Side-chain replacements in a minibinder against glutathione transferase

The surface of glutathione transferase that this 84-residue minibinder covered was made of several helices and their neighbouring loops. It offered aromatic and aliphatic side chains to pack against, interspersed with charges of both signs. All structures and binding effects described here are computational predictions and may be mistaken.

Target sequence: MKLYETAMTPSCRRVSIFLKELGIDVERVQVDVRGGENLSDTFKSKSLNGKVPLLELDEGTTLCESVAICRYFDLTYPNKHKLFGDSALEQAQVEMWHRVVEFQGLYAGFQAFRNLSGIYKDREHCVYAWGEESKARVAAFLPQLEQRLAQSRFIATDRFTIVDITAYIFIGFTQKALELSVFEHYPHITRWFEQLSQRPAFQ

Starting binder sequence: SVTFKVTRDNFFSAFLKVVRAVRELMKDVELPDSFIRDLFFEIAELPESAETVDVTVTKDGVTKEASGSSDNPGFADEAFDMLN

Co-folded model of the target and the binder:
């Protein structure tokens, strides 16, 4: 099987961190996203959405969406990590928190940057006011995440899960790009972020 | 005119300030839809050997001046963090 990627993008980084945590090696194929290789007829013949990451199985089946790719590896490779949860309740808690962090955190943060900057105005309709609203939604979510991490070592449960990977990328992006000064305002998020930064898979 | 000092460490936040200045000062200029994306990568690639890029916005356009000396690669890889 082959993982088509651009190593530094947030979604590709989510898969890379996940695979390193599980100790899984896979053949990596670099895609020139900047040069538009992902928009080529060849790549689009493999990909539903013309985006990376893309997993191609040996029989030719393809999977897009980084969380779906991570789930495929979790289900296919026996492991003790159980990053999607173990018990029925734990799996539900992971799903619940993952959707909260994805939609109220990471997605909103990307909507804020794309619409405030207009960097993709040549590819999508950019709405500055929606960028402002999306940034405000991120700002409102941060204290909720802070309160959760004041009461828990990890986000979804008392142990490390894929939700921590998604949130790590969200916080790093927010600190770097959204002018919200996360580490100056949120000590529990900061402690949690620094703890994860020390894990080998996050380096 | 307004000038912003752009570095690797502040690239994305400085870029949003540049965009706000473009919206305010160049409001009477018709800009192609790719203008902001082209500007983003022009700034990200200029400092291949430089530490800073001074980005100046006027009512008529944007100018960029790289300065300093560094063996650091450009900012282009970090710029792709935003593609998803």
């Amino acid at each position: 099987m082959k993982l088509y990627e651009t190593a530094m993008t947030p979604s590709c980084r989510r898969v890379s961190i996940f695979l390193k945590e599980l100790g899984i090696d896979v053949e990596r194929v670099q895609v020139d996203v900047r040069g538009g290789e992902n928009l080529s007829d060849t790549f689009k013949s493999k990909s539903l959405n013309g985006k990376v990451p893309l997993l191609e199985l040996d029989e030719g089946t393809t999977l897009c969406e980084s969380v779906a790719i991570c789930r495929y590896f979790d289900l296919t490779y026996p492991n003790k990590h159980k990053l999607f949860g173990d018990s029925a309740l734990e799996q539900a808690q992971v799903e619940m928190w993952h959707r909260v962090v994805e939609f109220q955190g990471l997605y909103a943060g990307f909507q804020a940057f794309r619409n405030l900057s207009g960097i993709y105005k040549d590819r999508e309709h950019c709405v500055y006011a929606w960028g402002e609203e999306s940034k405000a939604r991120v700002a409102a979510f941060l204290p909720q995440l802070e309160q959760r991490l004041a009461q828990s070592r990890f986000i979804a449960t008392d142990r490390f899960t894929i939700v921590d990977i998604t949130a790590y990328i969200f916080i790093g992006f927010t600190q770097k790009a959204l002018e919200l000064s996360v580490f100056e305002h949120y000590p529990h998020i900061t402690r949690w972020f620094e703890q994860l930064s020390q894990r080998p898979a996050f380096q | 005119s307004v000038t912003f000092k752009v570095t690797r460490d502040n690239f994305f936040s400085a870029f949003l300030k540049v965009v706000r200045a473009v919206r305010e000062l160049m409001k009477d200029v018709e800009l192609p839809d790719s203008f902001i994306r082209d500007l983003f990568f022009e700034i990200a690639e200029l400092p291949e050997s430089a530490e800073t890029v001074d980005v100046t916005v006027t009512k008529d356009g944007v100018t960029k001046e790289a300065s300093g000396s560094s063996d650091n690669p450009g900012f282009a890889d970090e710029a792709f963090d935003m593609l998803n």

At the start, the binder's first helix lay against target F113, L116, S117, Y128, A177 and E179. Its second helix ran along the target loop containing G118, I119 and D122 and reached target R34, while its third met R34 and Y120. Each variant carried one replacement and was compared with the baseline, the best design up to that point.

The first variant, M to F at position 82, was a far better predicted binder. In the binder's third helix, M82 had only grazed target P10 and F173, whereas F82 packed against F173 and K176. A rigid ring probably filled this space more fully, meeting both another aromatic and the hydrocarbon stem of a lysine. Binder L16 also gained contact with target E179, while binder F15 lost S117. This variant became the baseline.

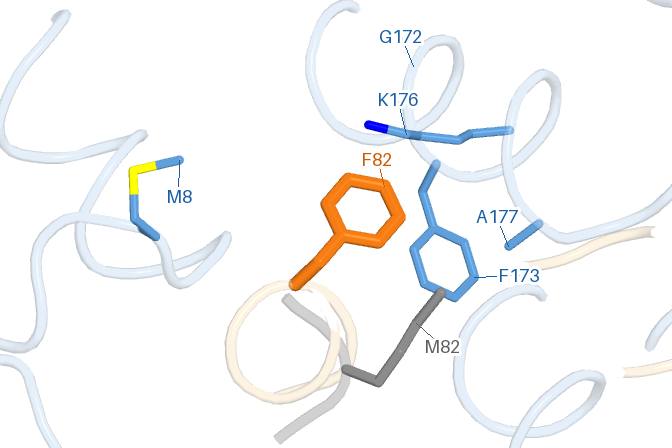
M to F at binder position 82 near target F173 and K176, with the old side chain in gray, the new one in orange and target residues in blue. In every panel, a dashed line is a polar contact in that particular model; the description keeps to bonds found in a majority of the models.

Replacing S with R at position 13 reduced predicted binding. Both side chains, in the first helix, packed against target E179. Arginine might seem a natural partner for glutamate, but no salt bridge appeared, so the extra bulk and charge may have brought a cost without a return. The baseline kept S13.

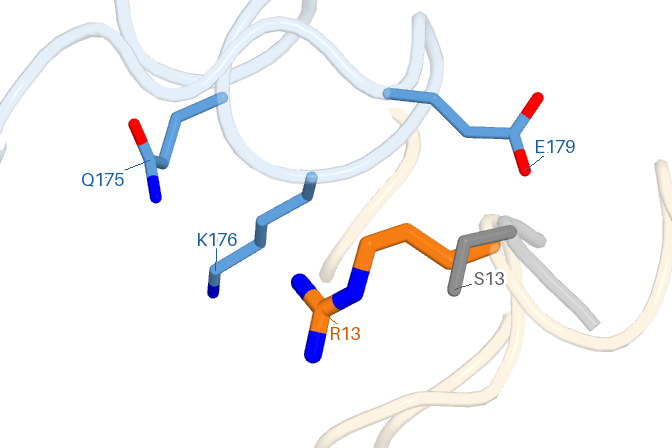
S to R at binder position 13, with target Q175, K176 and E179.

R to I at position 23 was predicted to be severely damaging. From the first helix, R23 had rested on target Y128; with isoleucine, the complex could not be modelled reliably. Arginine's long chain and flat, charged tip suit an aromatic face, and a short, branched side chain plausibly could not stand in for them.

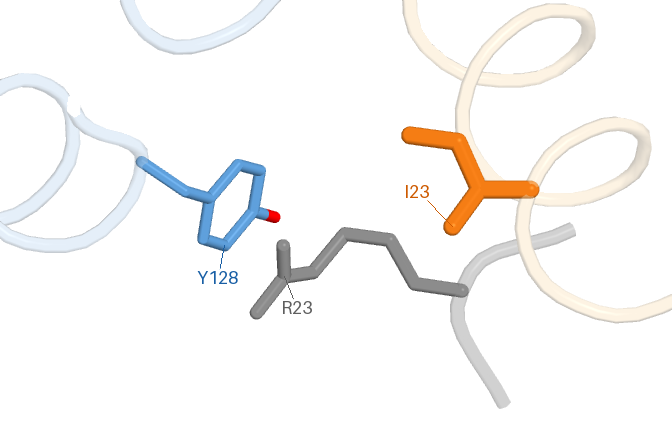
R to I at binder position 23, with target Y128.

The variant with F to H at position 80 underperformed heavily in silico. F80, in the third helix, had packed against target R34 and Y120, and the histidine variant had no dependable binding arrangement. Histidine retains a ring, but a smaller and more polar one, which suggests that this spot called for a broad hydrophobic face.

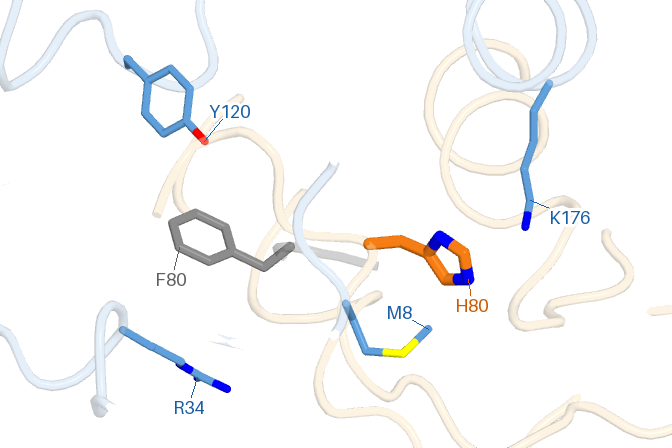
F to H at binder position 80, overlaid on the earlier pose, with target M8, R34, Y120 and K176.

F to K at position 82 was expected to reduce affinity sharply. The phenylalanine had lain against target F173 and K176, but no trustworthy placement of the binder emerged with lysine. The replacement removed the ring and brought a positive charge near the target's own lysine, and either could have contributed.

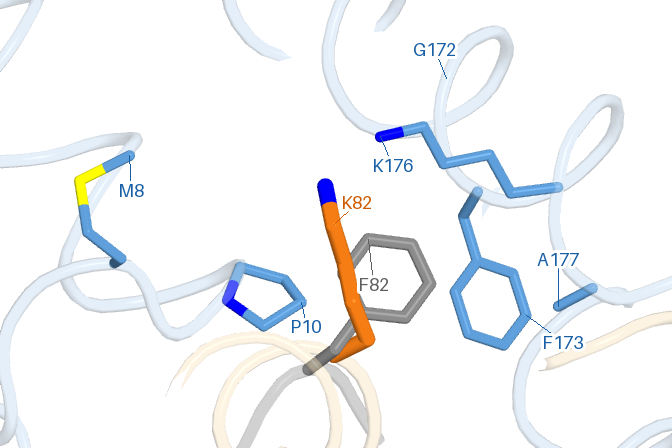
F to K at binder position 82, with target residues including P10, F173 and K176.

With S to F at position 34, predicted binding was greatly reduced. This second-helix serine had just brushed target D122. Phenylalanine packed against it, and binder D33 gained a salt bridge with target K121, so the contacts alone did not account for the result. One possibility is that a large hydrophobic ring was poorly suited to the space beside a carboxylate.

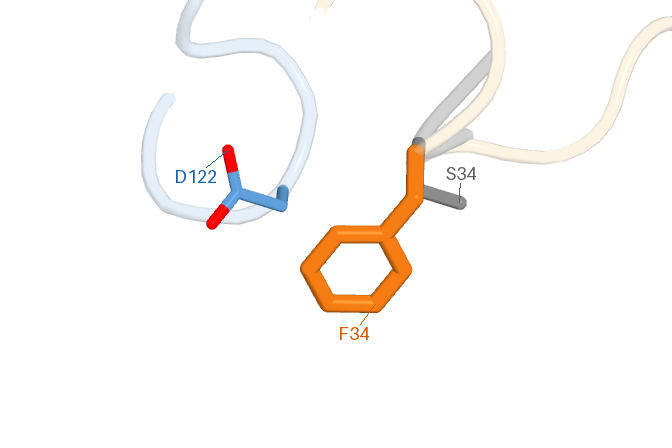
S to F at binder position 34, with target D122.

F to I at position 12 gave a much poorer predicted binder. In the first helix, F12 had spanned target F113, K176 and A177, while isoleucine reached only A177. Binder S13, F41 and F80 also lost contacts, although S34 and L83 gained some, including a hydrogen bond from L83 to target Y120 involving the backbone. Hydrophobic character alone was apparently insufficient without the ring's reach.

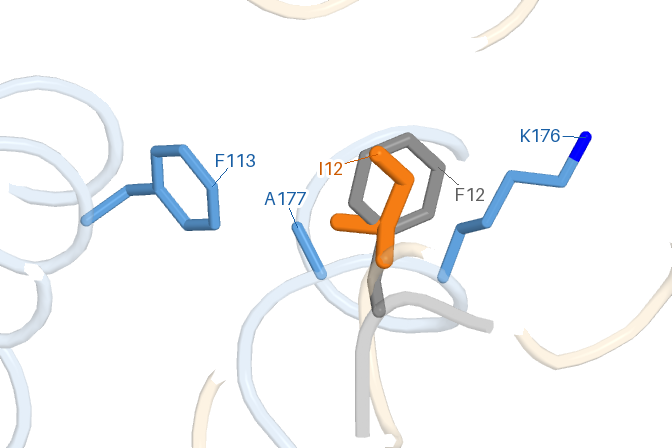
F to I at binder position 12, with target F113, K176 and A177.

L to V at position 16 underperformed in silico. One turn along from F12, leucine had touched target F113, S117 and E179, and the shorter valine kept only E179. Binder F12 also came away from F113 and A177, and S13 from E179. This suggests that L16 helped to seat its neighbours as well as making contacts of its own.

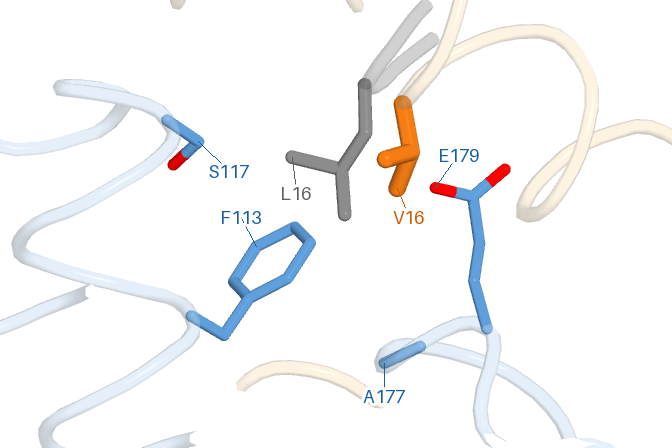
L to V at binder position 16, with target F113, S117, A177 and E179.

Replacing D with L at position 77 was predicted to be highly damaging. The aspartate, in the third helix, had formed a salt bridge with target R34, whereas leucine made no consistent contact with the target. Binder L16, F80 and L83 each lost a contact, while S34 and R37 each gained one. The charge pair probably helped to hold the third helix in place, a job leucine could not do.

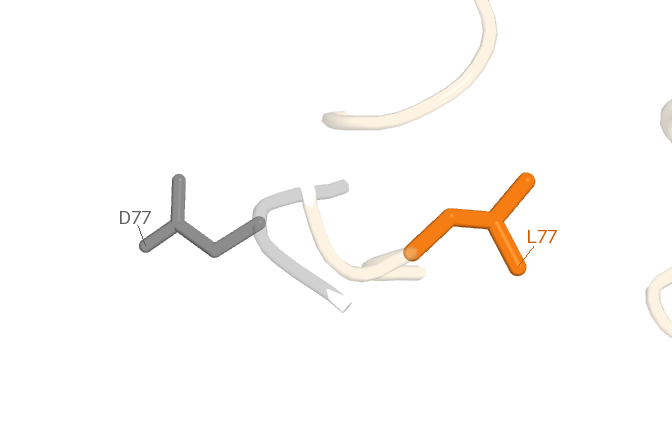
D to L at binder position 77, with the old binder overlaid on the new pose and no target residue near enough to draw.

Predicted binding fell steeply with F to L at position 82. Leucine still packed against target F173 but no longer reached K176, and binder L16 lost its contact with E179. Taken with the methionine and lysine results, this pointed to a preference for an aromatic ring broad enough to meet both F173 and K176.

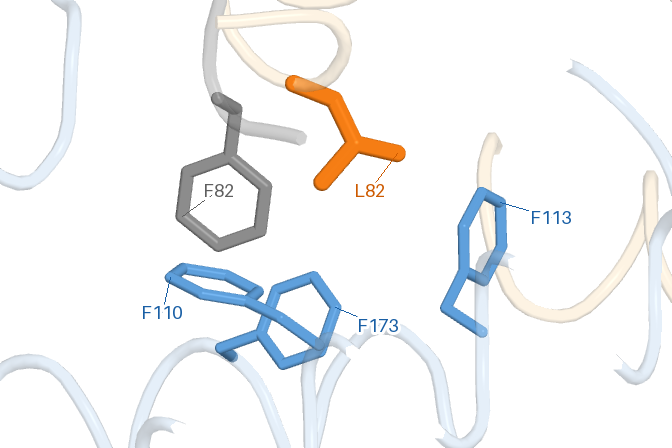
F to L at binder position 82, with the old binder overlaid on the new pose, near target F110, F113 and F173.

D to S at position 81 was expected to reduce affinity. In the third helix, D81 had packed against target T6, while serine only skimmed T9 and P10. Binder E45 and L83 gained contacts, but F12 lost target K176, L16 lost E179, and the salt bridge between binder D77 and target R34 disappeared. The cost may therefore have come partly from a shift in the surrounding interface.

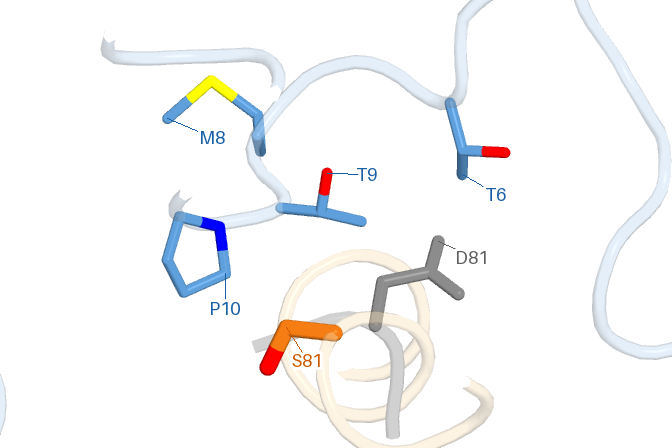
D to S at binder position 81, with target T6, M8, T9 and P10.

S to T at position 34 was predicted to be tolerated, with essentially no change. Threonine turned serine's glancing contact with target D122 into closer packing. Unlike phenylalanine, it stayed small and kept a hydroxyl, which may explain why it was accommodated beside the aspartate. With no clear gain, the baseline retained serine.

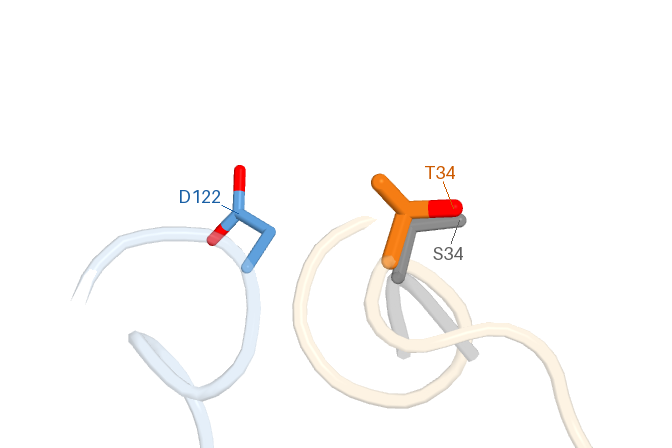
S to T at binder position 34, with target D122.

The variant carrying F to D at position 12 was a far poorer predicted binder. Where the ring had covered target F113, K176 and A177, aspartate left the model without a convincing complex. A short, charged side chain is costly to bury against nonpolar groups, and the nearby lysine evidently did not compensate. As with isoleucine, the missing ring offered a likely explanation.

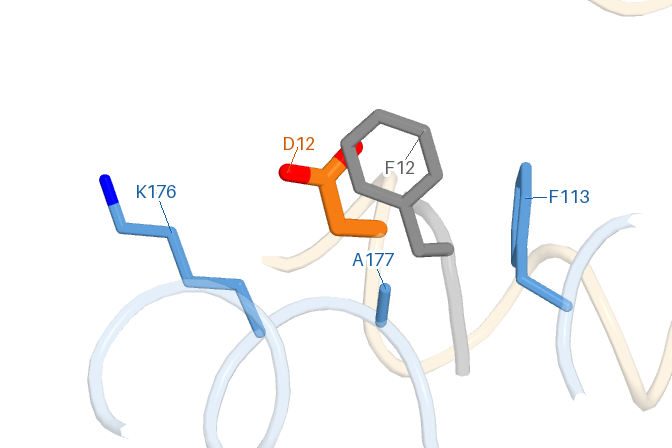
F to D at binder position 12, with target F113, K176 and A177.

D to E at position 33 left predicted binding about unchanged. In the loop before the binder's second helix, aspartate had touched target K121 and D122. Glutamate kept only D122, while binder F80 picked up target I119. The charge was conserved and the extra length seemed to matter little, so the baseline stayed as it was.

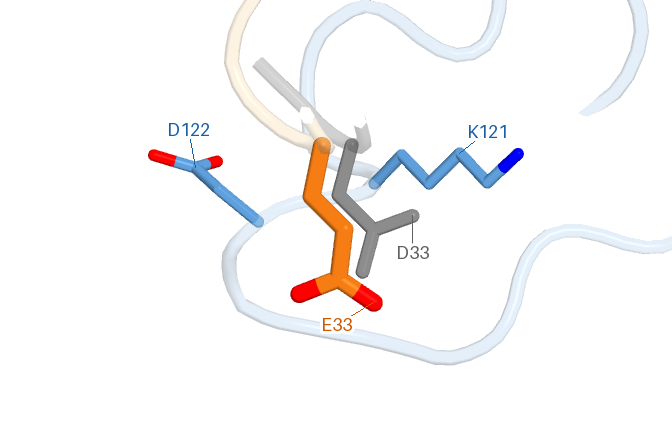
D to E at binder position 33, with target K121 and D122.

F to L at position 40 was expected to reduce affinity greatly. F40, in the second helix, had packed against target I119, and with leucine the binder's position on the target became uncertain. Although leucine is also hydrophobic, it may have been too small to cover I119 or to support the binder's own helix packing.

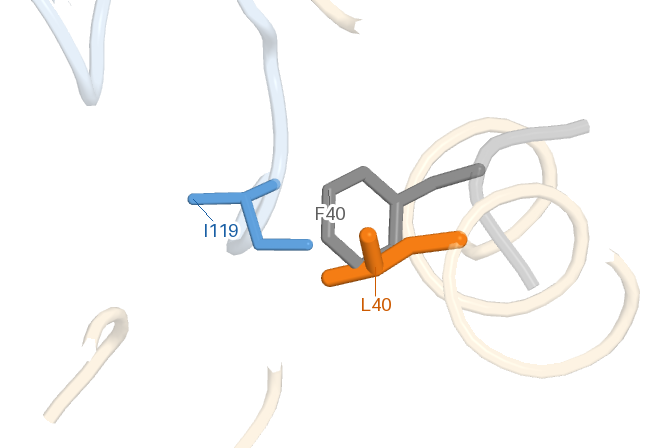
F to L at binder position 40, with target I119.

R to Y at position 37 was predicted to be tolerated, performing about as well as the baseline. This second-helix arginine had packed against target I119 and formed a salt bridge with D122, but it also sat near the like charge of R123. Tyrosine gave up the bridge and packed against I119, Y120 and R123. Added packing and relief of repulsion plausibly balanced the lost attraction. R37 was kept.

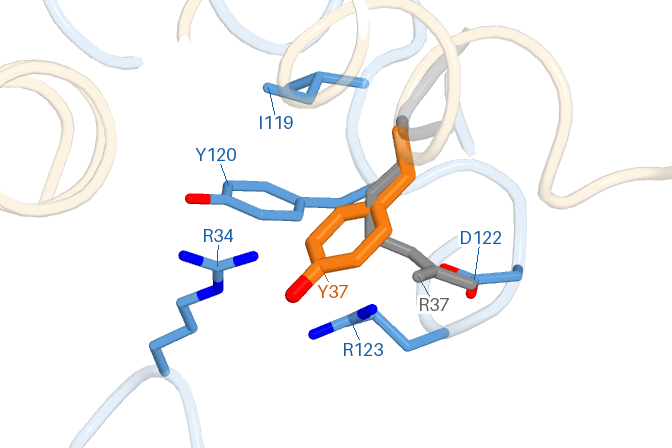
R to Y at binder position 37, with target residues including I119, Y120, D122 and R123.

I to Y at position 36 was predicted to be advantageous. Both side chains, in the second helix, packed against target G118 and I119, but with tyrosine present, binder F15 gained contacts with S117 and I119. Glycine leaves the backbone accessible to a flat ring, and the larger side chain may also have helped to settle F15 against the target. This variant, which retained F82, became the baseline.

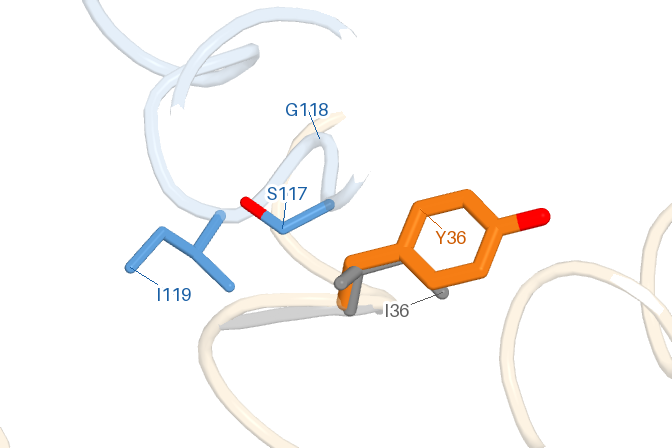
I to Y at binder position 36, with target S117, G118 and I119.

R to Y at position 23 gave a poorer predicted binder. Tyrosine preserved the packing on target Y128, but binder R20 lost its salt bridge with E179 as binder K17 formed one, and Y36 lost contact with I119. With the isoleucine result, this suggested that a long side chain with a flat end could reach Y128, though arginine better preserved the surrounding fit. The baseline kept R23.

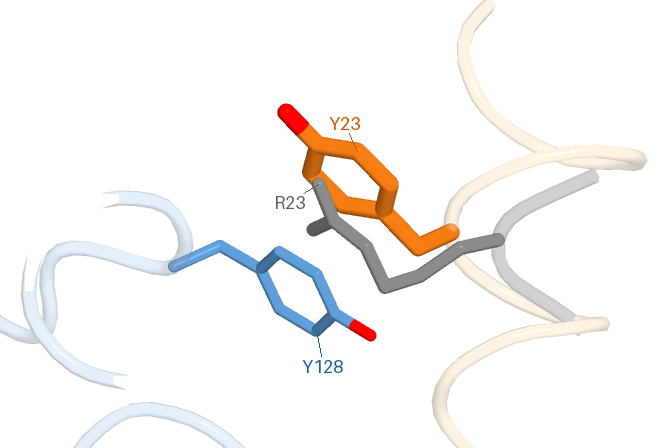
R to Y at binder position 23, with target Y128.

The best design overall carried two replacements, M to F at position 82 and I to Y at position 36. It was a far better predicted binder than the starting design, and its interface was modelled with confidence.

Final binder sequence: SVTFKVTRDNFFSAFLKVVRAVRELMKDVELPDSFYRDLFFEIAELPESAETVDVTVTKDGVTKEASGSSDNPGFADEAFDFLN

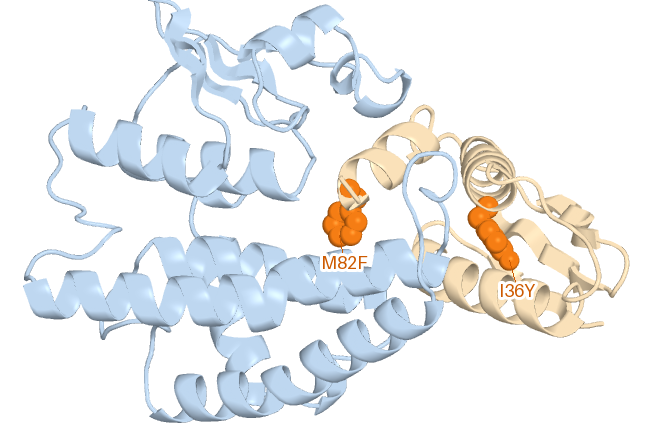
The whole final complex, with the target in pale blue, the binder in pale orange and the side chains that differ from the start as orange spheres.

For this target, the predictions favored aromatic side chains at several anchoring positions of the binder: F12 against target F113, K176 and A177; F82 against F173 and K176; F80 against R34; and Y36 and F40 along G118 and I119. They also favored the reach of binder L16 toward target F113 and S117, arginine at binder position 23 against Y128, and aspartates at binder positions 77 and 81, the former paired with target R34. There was more latitude beside target D122, where binder position 33 accepted either acid, 34 serine or threonine, and 37 arginine or tyrosine.

The predictions argued against smaller aliphatic, polar or charged substitutes for the phenylalanine anchors, against shortening binder L16 or R23, and against giving up the charge at position 77. They also discouraged a bulky ring at binder position 34 and arginine at 13, where a nearby opposite charge was not enough to produce a salt bridge.